Researcher: The target is a PepSY domain-containing protein from Rhodobacterales, possibly just one domain of it, and the binder is a nanobody of 124 residues.

Target sequence: MSRRDYERAQQAIQRGQARPLREVLTRVQASHPGTVIRVGFSSDGGSFRVLTVNNSGAVVSVRVDAASGRITGAQAC

Starting nanobody: QVQLVESGGGLVQAGGSLRLSCAASRRTSDILTMAWFRQAPGKEREFVAKIDDPIGLITYGDSVKGRFTISRDNAEYLVYLQMDSLKPEDTAVYYCAAADELLFSNDYRYYDYWGQGTQVTVSS

Structure prediction before any mutation:
């Protein structure tokens, strides 16, 4: 996650417009066990995208609604 | 630009403890990712520990979990590696590293800034 996207996410979190990043990562790890390799924050601030590698080595892209912290989709790469 | 200087390395007996310090040219809370790596002779650099300040996410390498602790000081210019229950296999040059982005990878090639390293030698 670039510094610019990180700062945008932190500002949204401080304003209550996004869930804390640690909470988002905890929720993704519970649903999609594995190693996180990348986190993105959408340009509109509406979602996080978490890229994770599961135990079989598959890369999964998990989309999270920023305001609620709910997983809205997952896609194998 | 970040300049990093390690200190606190030395010779210690197995089972002993040592505290490494990394002095940064900027406040460590302003650096998104700081980490410790180590390199033993004839081996590639191995991930030891990472701290993603300001989210406070801490990750350890499997070989050091439960024995090593990464932390920072309140003045935010130092990152520490507390090494307990040291083993001869912990003998290596220890490097402080930093990136100006939030990193989740343990791959040393993603880190932009490196210190000169400090030698740790654990005798049996």
């Amino acid at each position: 996650m670039s510094r610019r996207d990180y700062e945008r996410a932190q500002q949204a979190i401080q304003r209550g417009q996004a869930r804390p990043l640690r909470e988002v990562l905890t929720r993704v790890q519970a649903s999609h066990p594995g190693t996180v390799i990348r986190v993105g924050f959408s340009s509109d601030g509406g979602s996080f995208r978490v890229l994770t590698v599961n135990n079989s080595g598959a890369v999964v892209s998990v989309r999270v609604d920023a305001a609620s912290g709910r997983i809205t989709g997952a896609q194998a790469c | 630009q970040v300049q990093l200087v390690e200190s606190g390395g030395g010779l210690v007996q197995a089972g002993g403890s040592l505290r490494l310090s990394c002095a940064a040219s900027r406040r460590t809370s302003d650096i998104l990712t700081m980490a410790w790596f180590r390199q033993a002779p004839g081996k590639e650099r191995e991930f030891v520990a990472k701290i993603d300040d300001p989210i406070g996410l801490i990750t350890y390498g499997d070989s050091v979990k439960g024995r090593f602790t990464i932390s920072r000081d309140n003045a935010e210019y130092l990152v520490y590696l507390q090494m307990d229950s040291l083993k001869p296999e912990d003998t290596a040059v220890y490097y402080c590293a930093a990136a100006d982005e939030l990193l989740f990878s343990n791959d040393y090639r993603y880190y932009d800034y490196w210190g000169q390293g400090t030698q740790v030698t654990v005798s049996s």

Which site are we discussing?

Modeller: It spans the target's M1 and S2 in a loop, R3, Y6, L21, R22 and L25 in helices, and V36, I37, R38 and V39 in a strand. All structures and binding effects here are computed, not measured. Every edit is to the nanobody, numbered sequentially rather than by an antibody scheme. Each trial is compared with the baseline, the best design so far. Initially that is the starting nanobody, which has no reliable placement on the target.

Researcher: What does A99S do, in CDR3?

Modeller: Predicted binding is about the same. Serine adds a hydroxyl to a small side chain but makes no lasting contact with the target. The baseline stays.

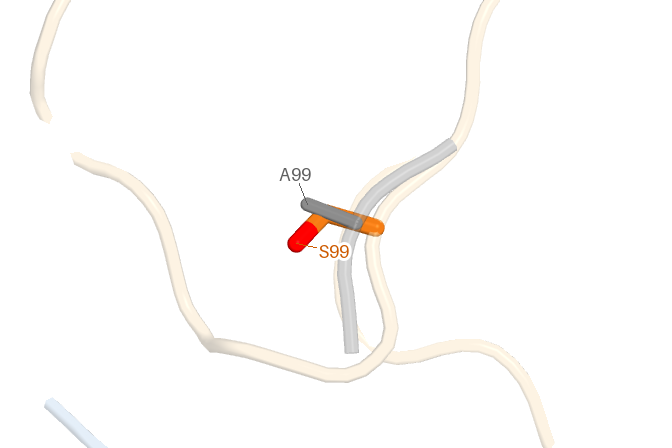
A99S, with no target residue near enough to draw; close-ups show the old side chain in gray, the new in orange and target residues in blue. In every panel, a dashed line is a polar contact in that particular model; the text goes by what most predictions agree on, which may be fewer bonds.

Researcher: And L102N, further along that loop?

Modeller: It is predicted to bind worse. A hydrophobic side chain becomes a polar amide of similar size. Neither design docks convincingly, so contacts cannot explain the loss.

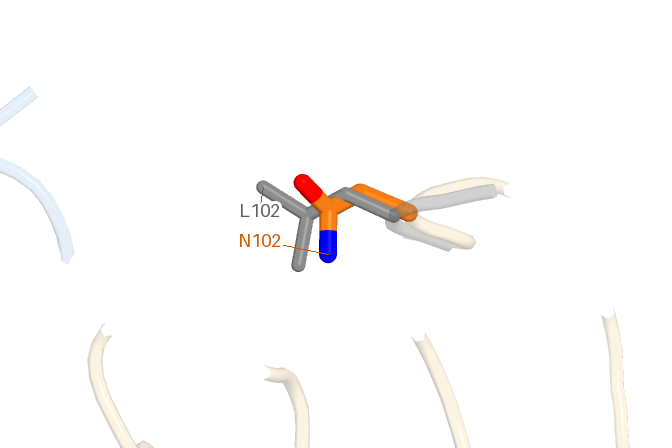
L102N, with the old binder laid onto the new pose and no target residue near enough to draw.

Researcher: What about L102W?

Modeller: That comes out behind in the prediction too, again with an uncertain placement. Since both a polar residue and a bulky aromatic lose, I infer that this position favors leucine's shape as well as its hydrophobicity.

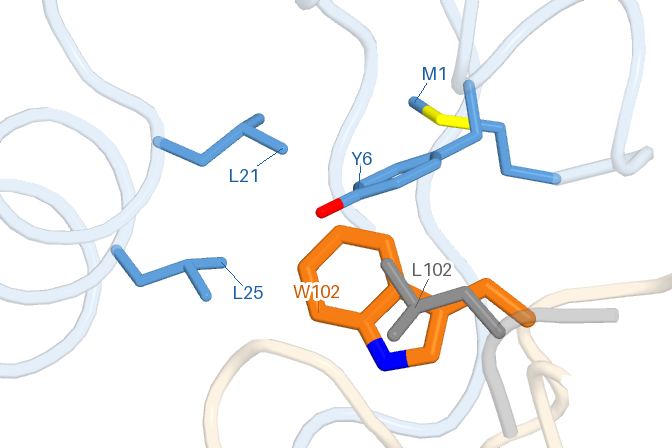
L102W with the target's M1, Y6, L21 and L25.

Researcher: How does I55L+L102Q fare, pairing CDR2 with CDR3?

Modeller: Predicted binding is weaker, and there is still no dependable interface. The polar glutamine fits the pattern at 102, but its effect cannot be separated from the change in branching at 55. We keep the starting design.

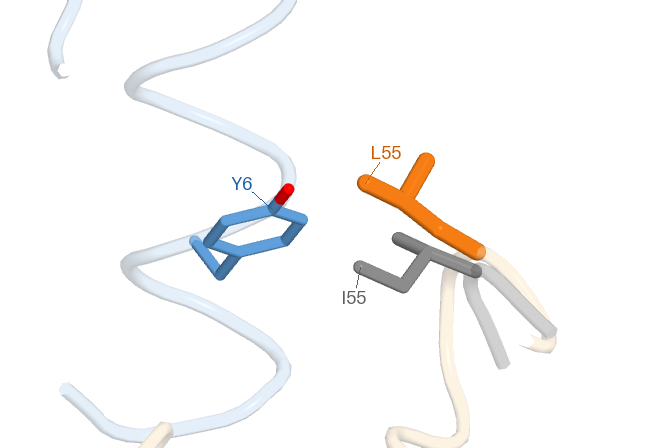
I55L with the target's Y6, the old binder laid onto the new pose.

Researcher: What happens with D30S+P54A, in CDR1 and CDR2?

Modeller: It comes out level in the prediction. Some contacts do emerge: S30 grazes the target's R3, and A54 rests against the ring of its Y6. They bring no overall advantage, so neither edit is kept.

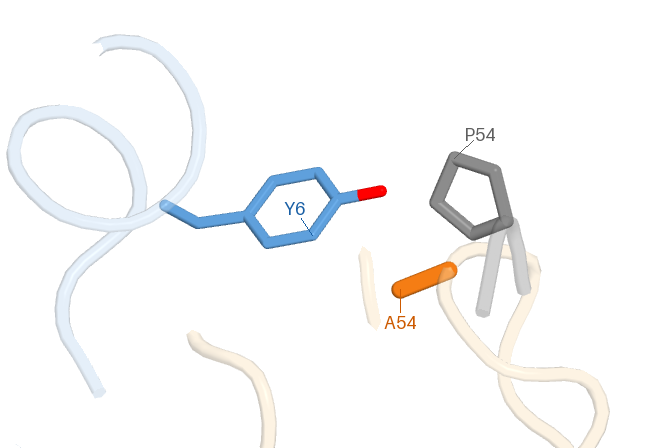
P54A with the target's Y6.

Researcher: And with glycine instead, D30G+P54A?

Modeller: Again, predicted binding is essentially unchanged. With no side chain at 30, the variant is as uncertainly placed as the baseline. Neither way of removing that negative charge helps alongside A54.

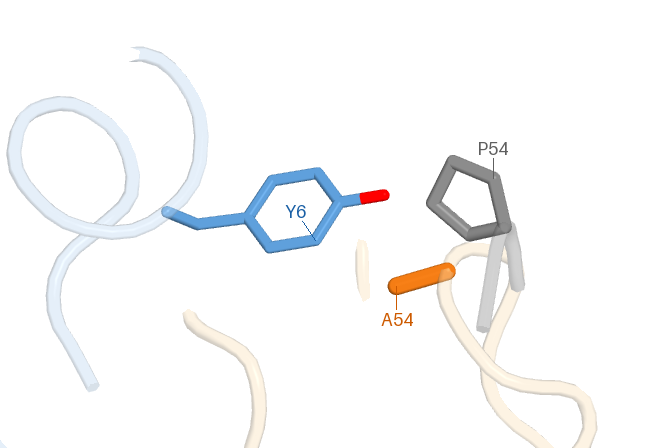
P54A, from the pairing with D30G, with the target's Y6.

Researcher: What does I31P+Y110E give, in CDR1 and CDR3?

Modeller: It is predicted to bind better and becomes the baseline. The nanobody now has a defined position, although P31 only brushes the target's R3 and E110 has no persistent partner. Proline may restrain CDR1, and glutamate may suit a target rich in arginine, but these are inferences, and neither edit can take the credit alone.

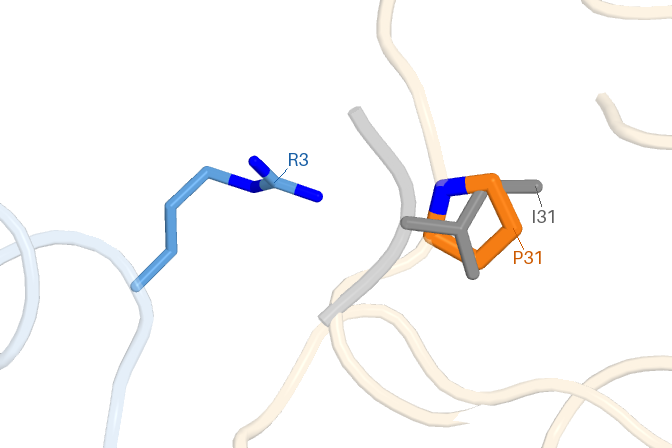
I31P with the target's R3.

Researcher: On that baseline, how does S29I+F104E do?

Modeller: It comes out far behind in the prediction. In the baseline, S29 in CDR1 just reaches the target's R3, while F104 in CDR3 lies against the strand residues V36, I37, R38 and V39. The variant loses its defined position. Putting a charge on that largely hydrophobic surface is the likelier cause, even with R38 nearby, though I29 may contribute.

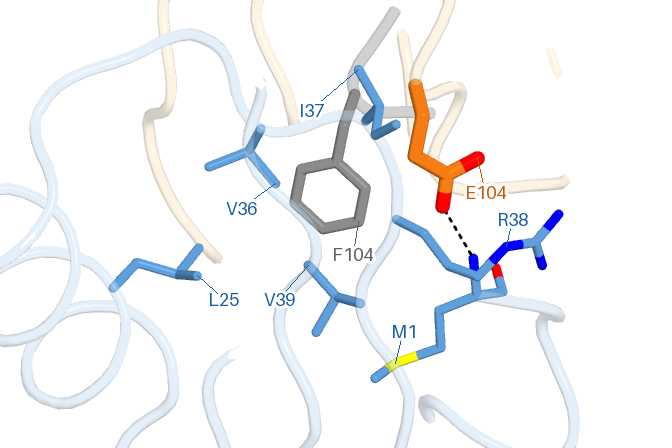
F104E with the target's M1, L25 and V36 through V39.

Researcher: What about D100F+L102V, both in CDR3?

Modeller: Predicted binding is weaker, and the docking becomes unreliable. The baseline's D100 forms a salt bridge with the target's R3, which phenylalanine cannot do. L102 nestles against the target's M1 and Y6, and its backbone hydrogen-bonds to that of M1. Valine is shorter and may not reach as well. Either edit could account for the loss.

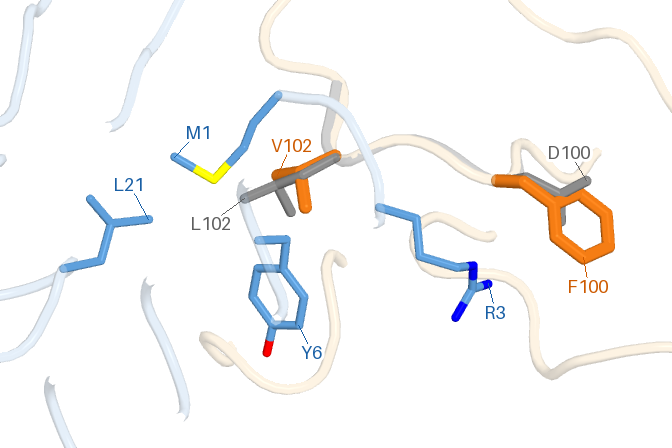
D100F and L102V with the target's M1, R3, Y6 and L21.

Researcher: And P31G+P54L, replacing two prolines?

Modeller: The pair is predicted to bind worse. P31 lightly touches the target's R3 and P54 sits against its Y6, whereas the variant finds no settled arrangement. Losing both rings may loosen CDR1 and CDR2, or leucine may be too large beside the tyrosine. The prolines stay.

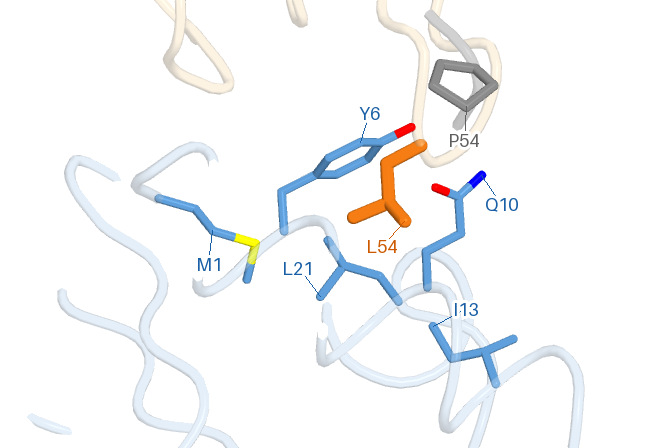
P54L with the target's M1, Y6, Q10, I13 and L21.

Researcher: How does L57Y+F104L turn out?

Modeller: Behind in the prediction, with no trustworthy placement. L57 in CDR2 makes only glancing contact with the target's L25, while F104 covers the strand. Leucine keeps 104 hydrophobic but lacks the broad, flat ring, which may matter there. The added bulk of Y57 could also be responsible.

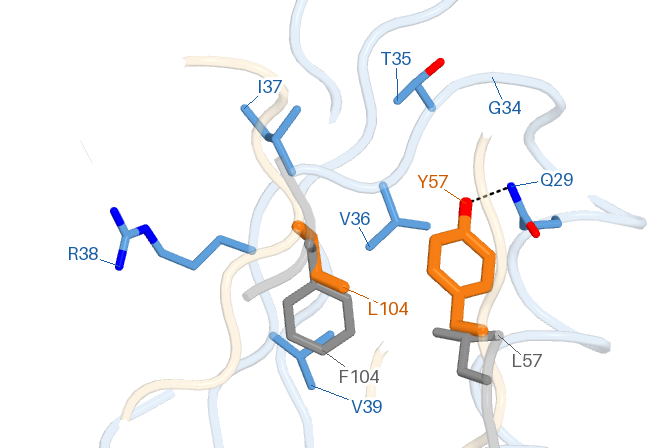
F104L and L57Y with the target's Q29 and G34 through V39.

Researcher: What is the effect of P54H+E101F?

Modeller: Predicted binding is much weaker. The baseline has P54 against the target's Y6, and E101 in CDR3 skimming its M1 and S2. With larger aromatic side chains at both positions, no clear binding arrangement survives. Crowding is plausible, as is the loss of an acid near the target's amino terminus. The baseline holds.

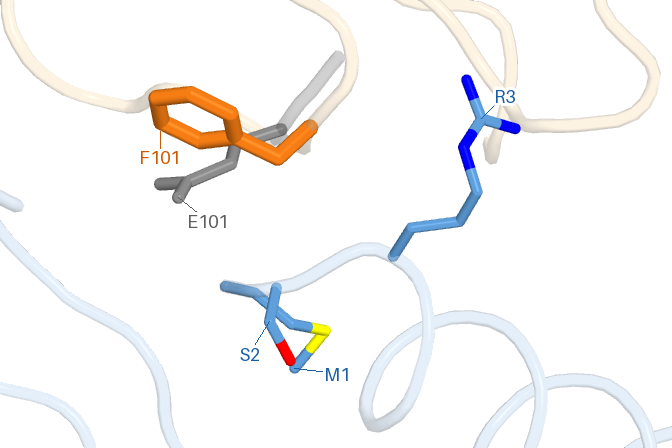
E101F with the target's M1, S2 and R3, the variant laid onto the earlier design's pose.

Researcher: What about D52I alone, in CDR2?

Modeller: It is predicted to bind far better, and becomes the new baseline. Neither aspartate nor isoleucine keeps a contact with the target. The differences lie elsewhere: the nanobody's S105 gains packing against the target's I37, and its L32 loses contact with Y6. That exchange hardly explains so large a gain. My inference is that a hydrophobic residue at 52 supports the binding loops better than a charged one.

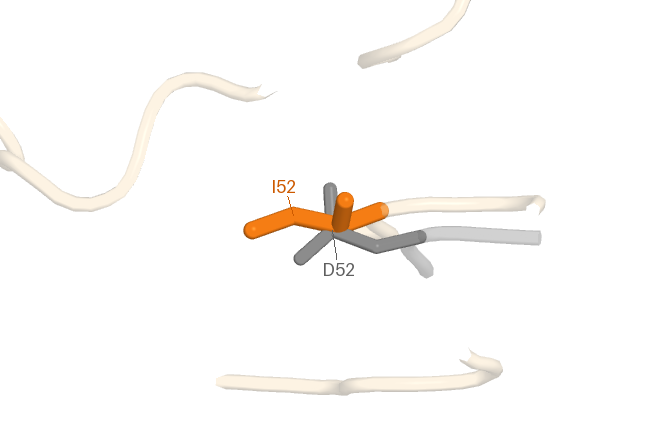
D52I, with no target residue near enough to draw.

Researcher: With I52 in place, how does I55L+R109D fare?

Modeller: It is predicted to bind about equally well. I55 presses against the target's Y6, L21 and R22, with a backbone hydrogen bond to R22. Leucine retains all of this except the Y6 contact. Position 109 in CDR3 has no stable target contact with either charge. Neither edit is carried forward from this trial.

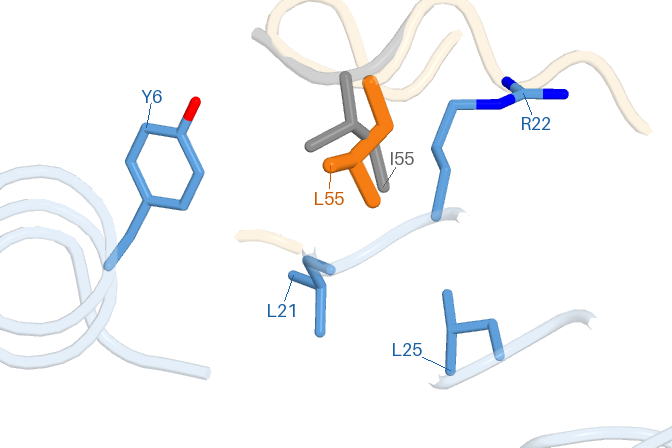
I55L with the target's Y6, L21, R22 and L25.

Researcher: And D30N+L57E?

Modeller: That comes out far behind in the prediction. N30 keeps the backbone hydrogen bond that D30 makes to the target's R3. E57, like L57, only grazes the target's R22 and forms no salt bridge. Elsewhere, the nanobody's G56 loses its backbone hydrogen bond to R22 and S105 loses I37, although F104 gains contact with R38. The glutamate may unsettle CDR2, or the lost charge at 30 may matter near R3. The baseline stays.

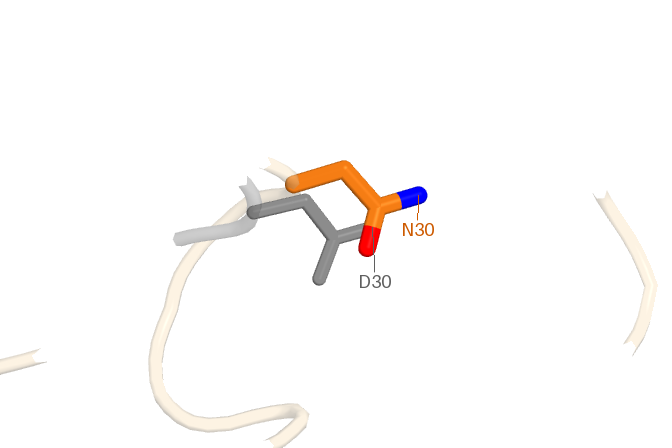
D30N, with no target residue near enough to draw.

Researcher: What does D53V+I55L do, both in CDR2?

Modeller: Predicted binding is stronger, so both edits join the baseline. L55 again gives up the target's Y6 while keeping L21, R22 and the hydrogen bond. Neither D53 nor V53 holds a target contact, so the contacts do not explain the gain. Since I55L brings no benefit alongside R109D, I suspect D53V, perhaps acting on the loop as D52I might, but no variant isolates it.

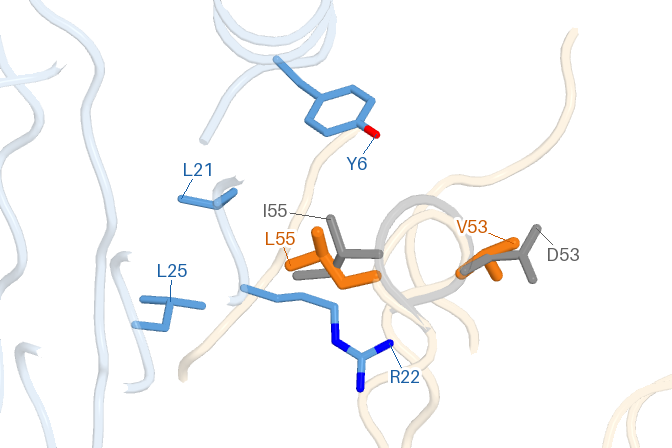
D53V and I55L with the target's Y6, L21, R22 and L25.

Researcher: How about L102W+F104V?

Modeller: It is predicted to bind much worse, and no longer docks convincingly. In the baseline, L102 fits against the target's M1 and Y6 and pairs backbones with M1, while F104 spans L25, V36, I37 and V39. Tryptophan probably crowds the first spot and valine underfills the second, though their shares are unknown. Both edits are dropped.

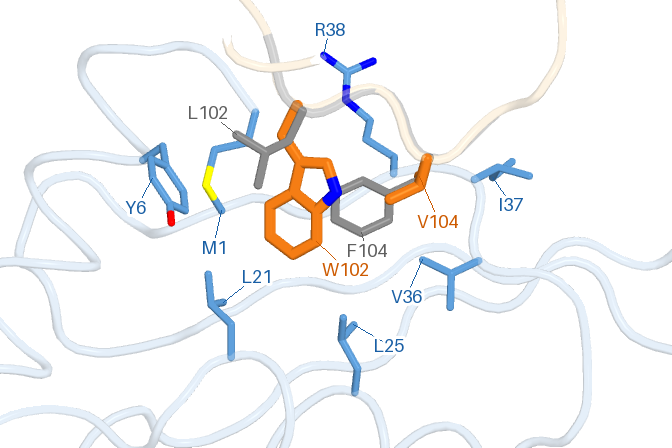
L102W and F104V with the target's M1, Y6, L21, L25, V36, I37 and R38.

Researcher: Which design is best overall?

Modeller: The one carrying I31P+D52I+D53V+I55L+Y110E. It is predicted to bind far better than the start, and its interface is modelled with confidence.

Final nanobody: QVQLVESGGGLVQAGGSLRLSCAASRRTSDPLTMAWFRQAPGKEREFVAKIIVPLGLITYGDSVKGRFTISRDNAEYLVYLQMDSLKPEDTAVYYCAAADELLFSNDYREYDYWGQGTQVTVSS

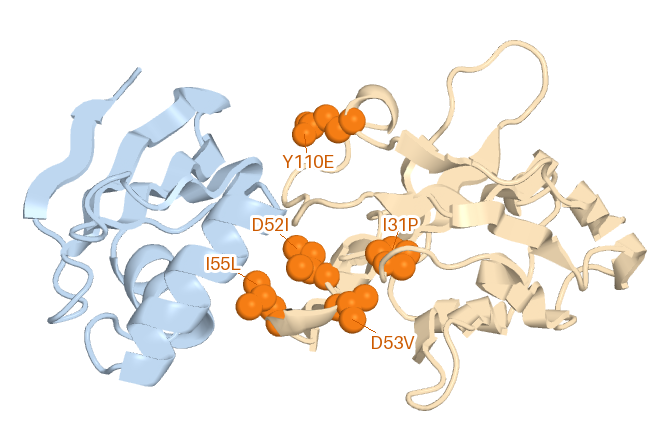
The whole final complex, with the target in pale blue, the binder in pale orange and side chains that differ from the start as orange spheres.

Researcher: So what does this target want from a binder?

Modeller: The predictions favor hydrophobic side chains of matched shape, supported by a few polar links. In CDR3, that means leucine at 102 against the target's M1 and Y6, with its backbone bond to M1, and phenylalanine at 104 across L25, V36, I37 and V39. An acid at 100 pairs with the target's R3, while E101 and S105 rest against its S2 and I37. In CDR1, D30 and L32 also engage R3.

In CDR2, they favor a compact residue such as proline at 54 against the target's Y6, and leucine or isoleucine at 55 against L21 and R22, with a backbone bond to R22. Residues without steady target contacts matter too. Isoleucine at 52 is the clearest case, while V53, P31 and E110 have support only from paired edits.

The predictions argue against polar or oversized residues at 102. With less certainty, because the edits come in pairs, they also disfavor shrinking or charging 104, removing the acid at 100, enlarging 54, and placing glutamate at 57 merely because a target arginine is nearby.